# Editing a minibinder against a DUF1491 family protein

The target is a DUF1491 family protein from Hirschia.

Target sequence: MSFAVETKLWVDALVRRASIGGAYSLVERVGDEKRGDVVIKTRRPNGDVSLIGRAFSPNEEIVFQFIRPENPIMTEAEADAYLTKRISYDADIWIVEIADKEGRHFLEERILPIIENDPFR

Starting binder: SLEALERQLEKQAKYFGVEVEFFDDEDEPIAYEQNGRRVSASEVEVGDDLADRLLKAPFEQLAAVLARVRAEVARERRRAQ

Co-folded model of the target and the binder:
Amino acid sequence: MSFAVETKLWVDALVRRASIGGAYSLVERVGDEKRGDVVIKTRRPNGDVSLIGRAFSPNEEIVFQFIRPENPIMTEAEADAYLTKRISYDADIWIVEIADKEGRHFLEERILPIIENDPFR
Amino acid sequence: SLEALERQLEKQAKYFGVEVEFFDDEDEPIAYEQNGRRVSASEVEVGDDLADRLLKAPFEQLAAVLARVRAEVARERRRAQ
């Protein structure tokens, strides 16, 4: 199911957008260029991370979600354990790291609001 | 595409040792089997560690979305007859 450009082009656009916004970005893992899934790892200066992955919508809109919406801040060890298991069943996945002093993710798509009291999402 | 969502569900289920079968049936579009027992997506057993718990929620979400889409397709085929 494809609603956008090939995954590689989408990733390139995200990386460029993050760079323009003043963040450092790195493609930590290259996945399938046409239809690979993506996980975005945001990193704060203190080393804490968050993971954002694709959510699934009945209307086929491309949407994202924090992997742990009620407590999205993870240690690197927690994030790595999740990613290792995710790779074990989906070798085509891309992992993109974005290091930003404010923890921004630079996604343009909707992030589903699992957190009830976050009206700014 | 529907086929892509089905492949993704099968990949996630395989990690948990779950077999998936798809039906052209509005009421039960997807069946799951784990350890020889029929289960629902929510009944799938996973490991106790954080990573497995974090993988369970998107599996359930995908299962729900796909079941809804397949039920809609089955209903539309029935109307087109």

The structures and effects described here are computational predictions, judged at the binding interface, and have not been measured.

## 1. Y15F and D49S

The first mutant combines Y15F with D49S and ranks lower than the starting design. In the binder's first helix, Phe15 rests against the target's Lys85 and Tyr89 much as Tyr15 does. In a binder loop, Ser49 only grazes Lys85, giving up the salt bridge made by Asp49. That lost charge pair is the likelier cause, though the edits are not tested separately.

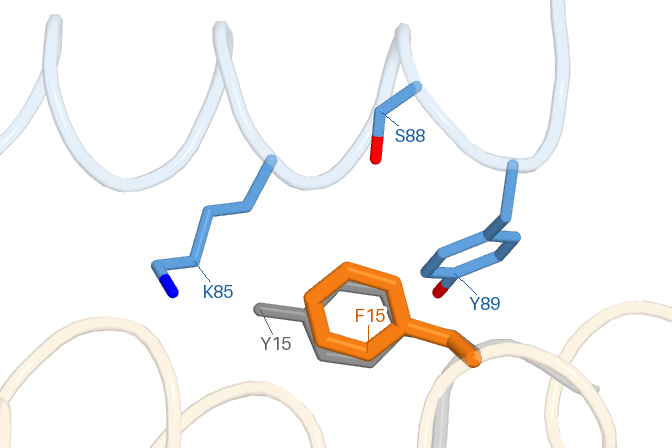
Y15F beside the target's Lys85, Ser88 and Tyr89, with the old side chain gray, the new one orange and target residues blue. The close-ups each come from a single predicted structure, whose polar contacts are dashed; only those that persist from model to model count as bonds in the text.

## 2. Y15I and R68K

With Y15I and R68K, the predicted effect is negative. Ile15 still reaches the target's Lys85 and Tyr89, but in the binder's second helix, Lys68 loses the arginine's contact with target Pro58. The salt bridge from binder Lys11 to target Asp90 also disappears. Both replacements are smaller and may cover the surface less well, so the starting design stays.

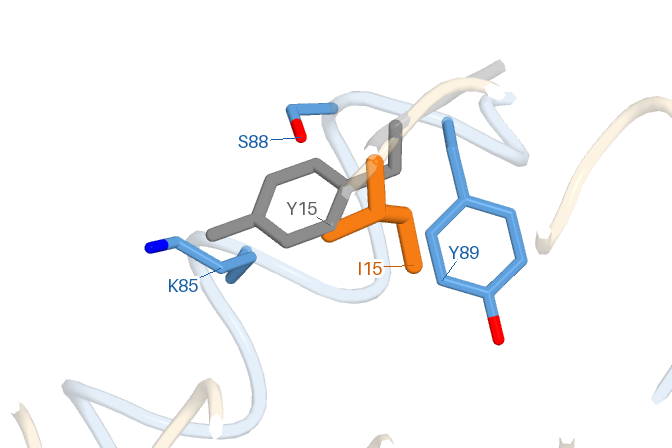
Y15I with the target's Lys85, Ser88 and Tyr89.

## 3. A51L and L55E

The mutant carrying A51L and L55E scores far below the starting design. It yields no reliable bound structure, leaving only the old contacts as clues. In the second helix, Ala51 sits against the target's Ala81 and Lys85, and Leu55 against Tyr82, Lys85 and Tyr89. Leucine may crowd the first site, while glutamate may bury a charge among the aromatic rings of the second.

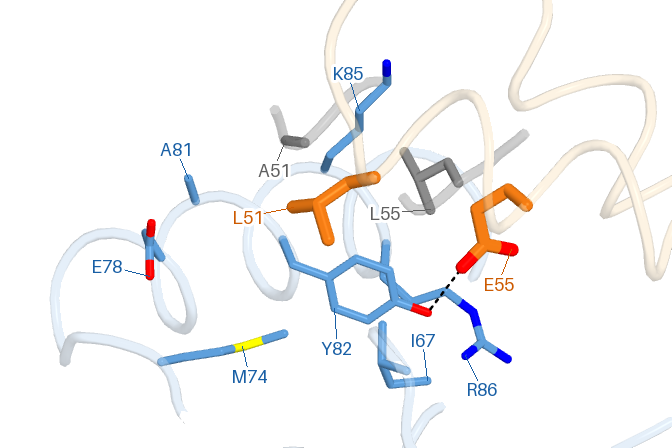
L55E and A51L near the target's Ile67, Met74, Glu78, Ala81, Tyr82, Lys85 and Arg86.

## 4. L50F and P58E

L50F and P58E together rank higher than the starting design. Leu50 touches only the target's Glu78, whereas the broader Phe50 also reaches Arg68 and Met74. Binder Pro58 merely brushes target Gln65, but Glu58 lies against target Tyr82 and hydrogen bonds to it. Removing a proline may also steady the second helix. Either edit could supply the gain, and both carry forward in what is now the best design so far.

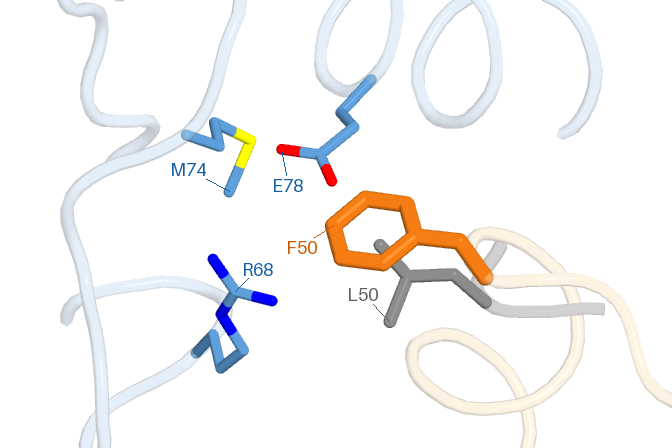
L50F with the target's Arg68, Met74 and Glu78.

## 5. F50L and L54Y

Pairing F50L with L54Y leaves the ranking about the same. Back as leucine, binder position 50 loses the target's Arg68 and Met74 and hardly reaches Glu78. One helical turn along, Tyr54 keeps the leucine's contacts with target Ile67, Arg68 and Tyr82 and adds a hydrogen bond to Arg68. The gain and loss may cancel, and neither edit is kept.

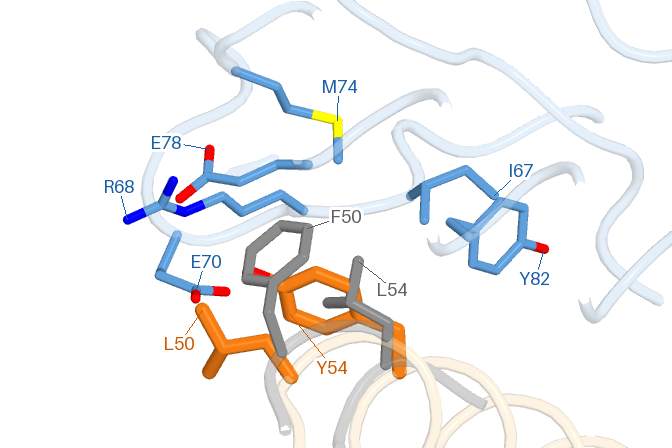
L54Y and F50L among the target's Ile67, Arg68, Glu70, Met74, Glu78 and Tyr82.

## 6. Q12Y and A51F

Q12Y with A51F is expected to hurt badly, and no dependable complex emerges. In the best design so far, binder Gln12 touches target Tyr89, and Ala51 nestles against target Ala81, Tyr82 and Lys85. As in mutant 3, enlarging Ala51 coincides with losing the bound arrangement. That suggests a tight space, although a second edit clouds both cases.

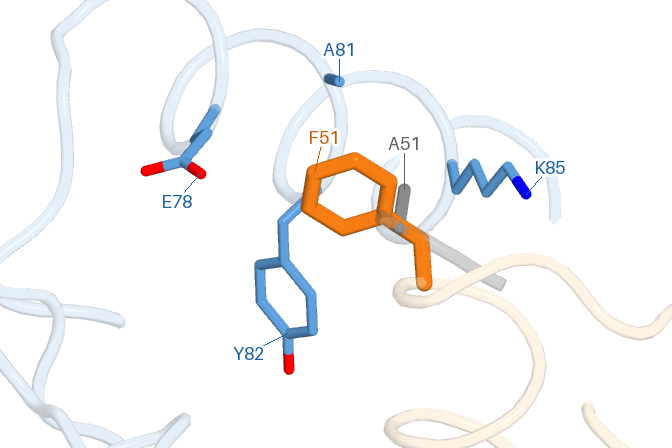
A51F beside the target's Glu78, Ala81, Tyr82 and Lys85.

## 7. A4R and Q8R

A4R and Q8R, both in the first helix, have a positive predicted effect. Ala4 has no lasting target contact, but Arg4 reaches the target's Ser2 and hydrogen bonds to the backbone of Arg35. Arg8 keeps the glutamine's contact with target Phe56 and adds a salt bridge to Asp37. Binder Gln12 also gains a hydrogen bond to target Tyr89.

The new bonds apparently outweigh any repulsion from the target's Arg54, near Arg4, and Arg86, near Arg8. Both edits join Phe50 and Glu58 in the best design so far.

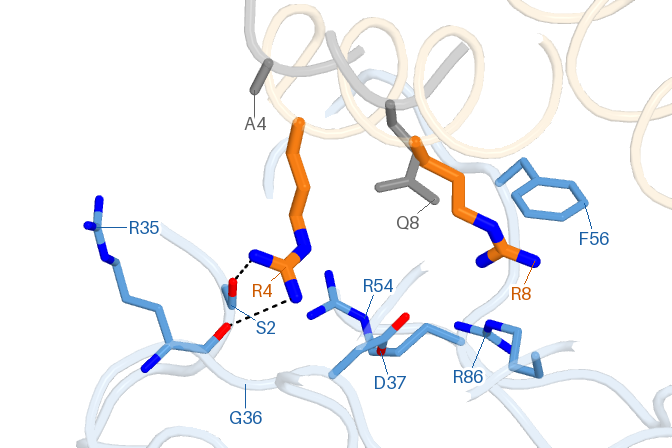
Q8R and A4R with the target's Ser2, Arg35, Gly36, Asp37, Arg54, Phe56 and Arg86.

## 8. R8L and L54Y

Combining R8L with L54Y ranks far lower than the best design so far. Leu8 touches target Asp90 but gives up Phe56 and the Asp37 salt bridge. Tyr54 leaves target Tyr82, lying along Ile67, Arg68 and Pro69 and hydrogen bonding to Glu70. Since L54Y was tolerated in mutant 5, suspicion falls on losing Arg8, though the tyrosine sits differently here.

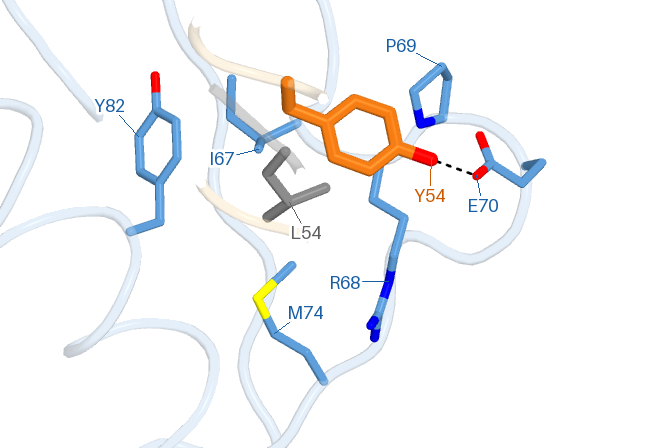
L54Y near the target's Ile67, Arg68, Pro69, Glu70, Met74 and Tyr82.

## 9. G47P and V73E

G47P and V73E make little predicted difference. Binder position 47 lies in a loop and position 73 in the second helix, and neither holds a contact with the target before or after. That probably explains why such different side chains are tolerated. The best design so far is unchanged.

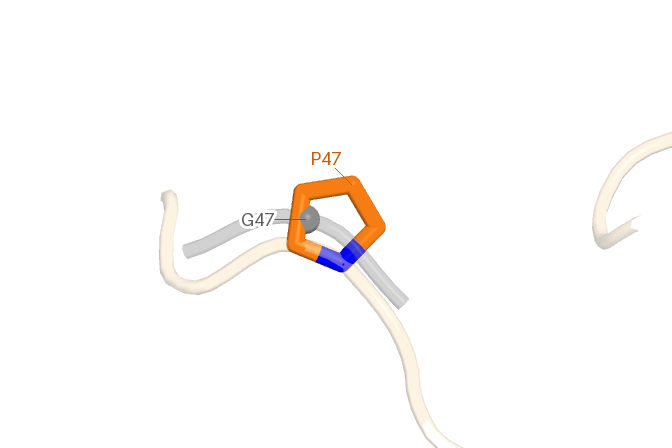
G47P, with no target residue near enough to draw.

## 10. R4K and F50Y

The R4K and F50Y mutant scores below the best design so far. Lys4 remains near the target's positive Arg54 but loses the Ser2 contact and the bond to the Arg35 backbone, so charge alone seems a poor substitute for arginine's reach. Tyr50 hydrogen bonds to target Arg68 and Glu70 while letting go of Glu78. Those new bonds do not rescue the pair.

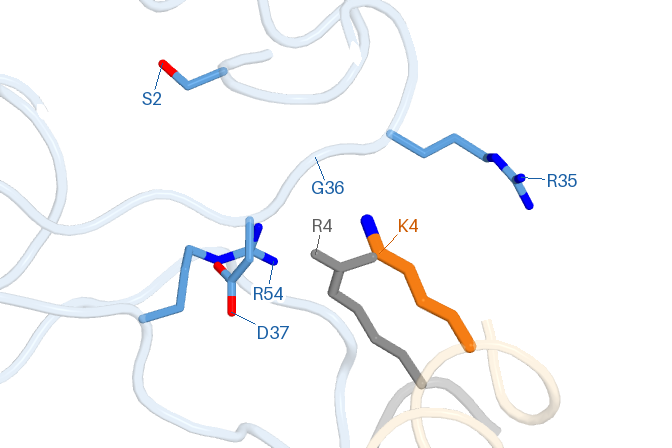
R4K beside the target's Ser2, Arg35, Gly36, Asp37 and Arg54.

## 11. E58Y and V65W

Introducing E58Y and V65W is expected to hurt. In the best design so far, Glu58 touches the target's Phe56, Ile67 and Tyr82 and hydrogen bonds to Tyr82. Tyr58 keeps only Phe56, turning to touch Arg86 and bond to Asp37. Trp65 adds target Met1 to the valine's Phe56 contact, while binder Arg8 slips off Phe56. The larger rings may disturb a well-fitted patch.

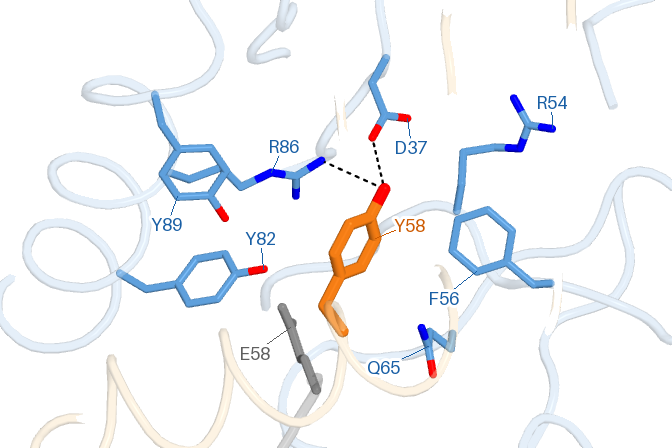
E58Y among the target's Asp37, Arg54, Phe56, Gln65, Tyr82, Arg86 and Tyr89.

## 12. D52Q and L55M

For D52Q with L55M, the predicted effect is strongly negative. In the second helix, Gln52 still touches target Lys85 but cannot form the aspartate's salt bridge. Met55 meets the same target residues as Leu55: Tyr82, Lys85 and Tyr89. As in mutant 1, removing an acid beside Lys85 accompanies a drop, though the contacts alone hardly explain its size.

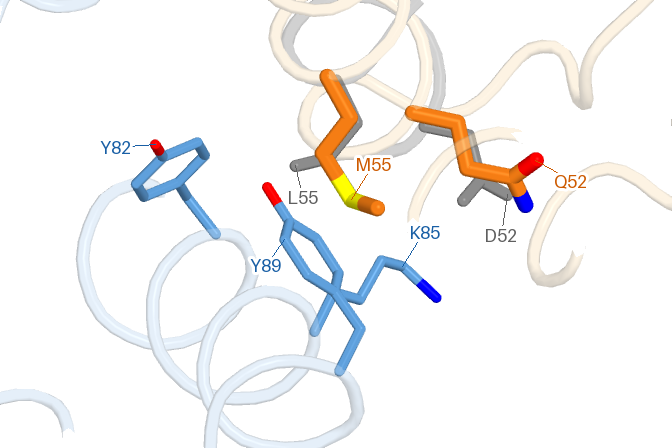
L55M and D52Q with the target's Tyr82, Lys85 and Tyr89.

## 13. S1Q and F50E

S1Q and F50E score about level with the best design so far. At the binder's tip, Ser1 only skims target Met1, while Gln1 hydrogen bonds to the backbone of target Ser57 and Pro58. Glu50 forms a salt bridge with target Arg68 but sits near the like-charged Glu78, and binder Arg53 pairs with target Glu70. Attraction may offset repulsion and the lost ring. Neither edit is adopted.

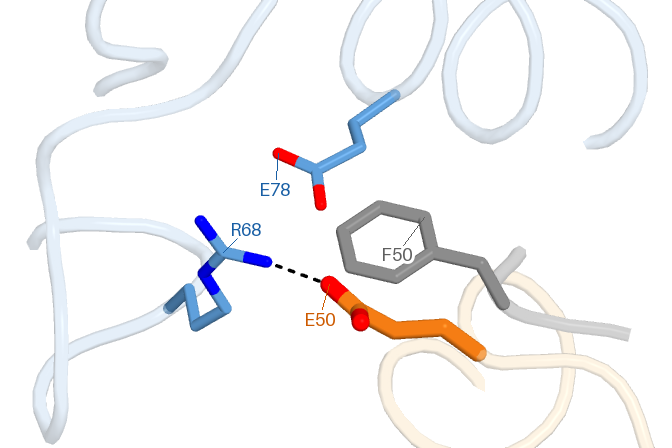
F50E with the target's Arg68 and Glu78.

## 14. E58I and Q61M

The mutant with E58I and Q61M ranks far lower than the best design so far. Ile58 still touches the target's Phe56, Ile67 and Tyr82, and nearby Met61 still touches Phe56. Missing are the hydrogen bonds from Glu58 to target Tyr82 and from Gln61 to target Gln65. Nonpolar contact alone appears insufficient here, perhaps because it strands the target's polar groups.

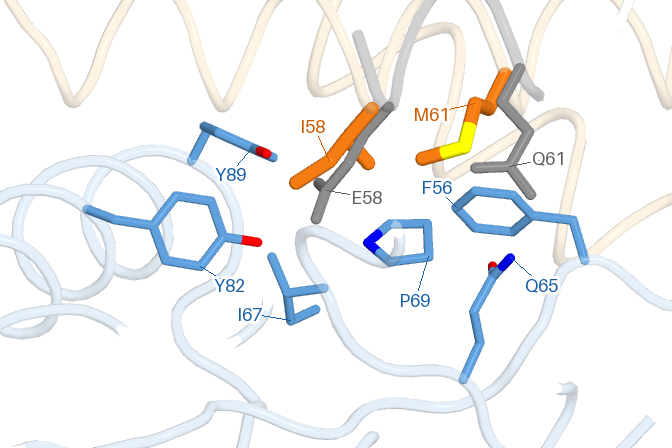
E58I and Q61M near the target's Phe56, Gln65, Ile67, Pro69, Tyr82 and Tyr89.

## 15. E58D and V73A

With E58D and V73A, the binder scores below the best design so far. Asp58 preserves the hydrogen bond to target Tyr82 but, being shorter, loses Phe56 and Ile67. Ala73, like the valine, has no stable target contact. The drop therefore probably comes from position 58, where length seems to matter alongside the acidic group.

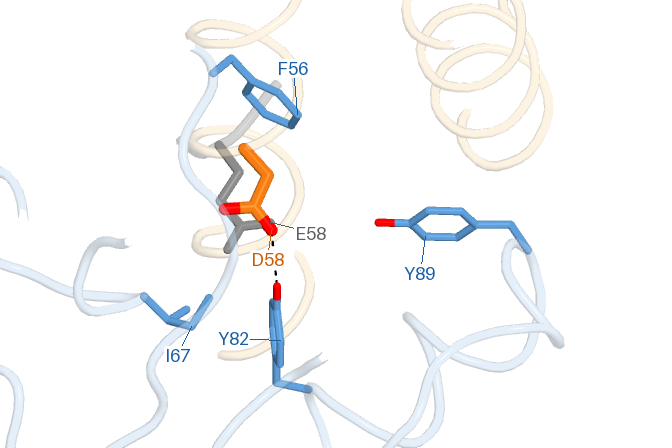
E58D with the target's Phe56, Ile67, Tyr82 and Tyr89.

## 16. R4N and E58I

R4N and E58I have a large negative predicted effect. Asn4 just grazes target Met1, losing the arginine's hold on Ser2 and the Arg35 backbone. Ile58 retains only target Phe56, without Ile67 or the bond to Tyr82. Both helices lose a hydrogen bond to the target, so either edit may contribute, and neither is kept.

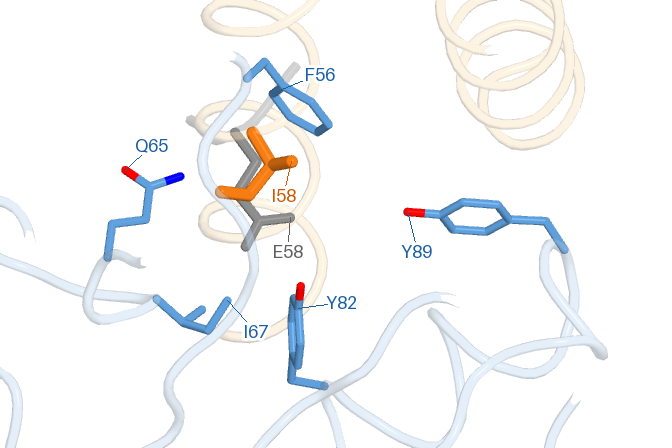
E58I beside the target's Phe56, Gln65, Ile67, Tyr82 and Tyr89.

## The final design

Mutant 7 is the best overall, carrying A4R, Q8R, L50F and P58E. It ranks far higher than the starting design, and its interface is predicted with confidence.

Final binder: SLERLERRLEKQAKYFGVEVEFFDDEDEPIAYEQNGRRVSASEVEVGDDFADRLLKAEFEQLAAVLARVRAEVARERRRAQ

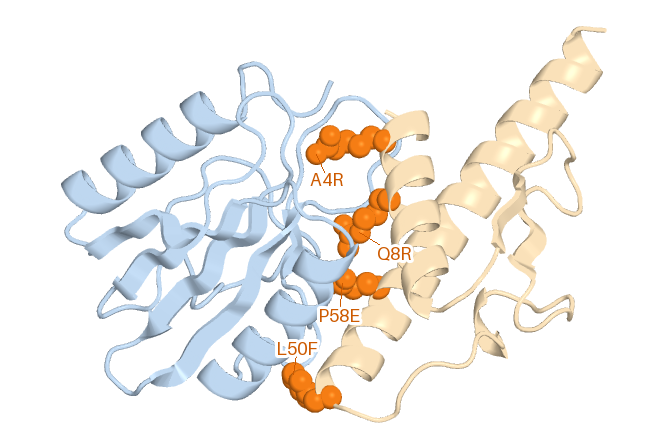
The final complex, with the target pale blue, the binder pale orange and side chains that differ from the start as orange spheres.

## What this target wants

Every edit came in a pair, so single-position preferences are inferences. Against the target helix bearing Tyr82, Lys85 and Tyr89, the predictions favor a small Ala51, a nonpolar Leu55, and the acids Asp49 and Asp52 paired with Lys85. Binder Gln12 and Tyr15 cover Tyr89, and Leu54 rests against the target's Arg68 and Tyr82.

Around target Phe56, they favor Leu62 and Val65 beside long polar side chains that combine surface contact with hydrogen bonds: Glu58 to target Tyr82 and Gln61 to target Gln65. In the first helix, they favor Arg4 reaching the target's Arg35 backbone and Arg8 pairing with Asp37. Position 50 looks more flexible, with phenylalanine retained and glutamate a plausible alternative.

The predictions argue against bulk at binder position 51, charge at 55, neutralizing the acids beside target Lys85, shortening Arg4, and making positions 8, 58 or 61 nonpolar. Even conservative swaps deserve caution, since mutants with lysine at 4 or aspartate at 58 keep the charge yet rank lower.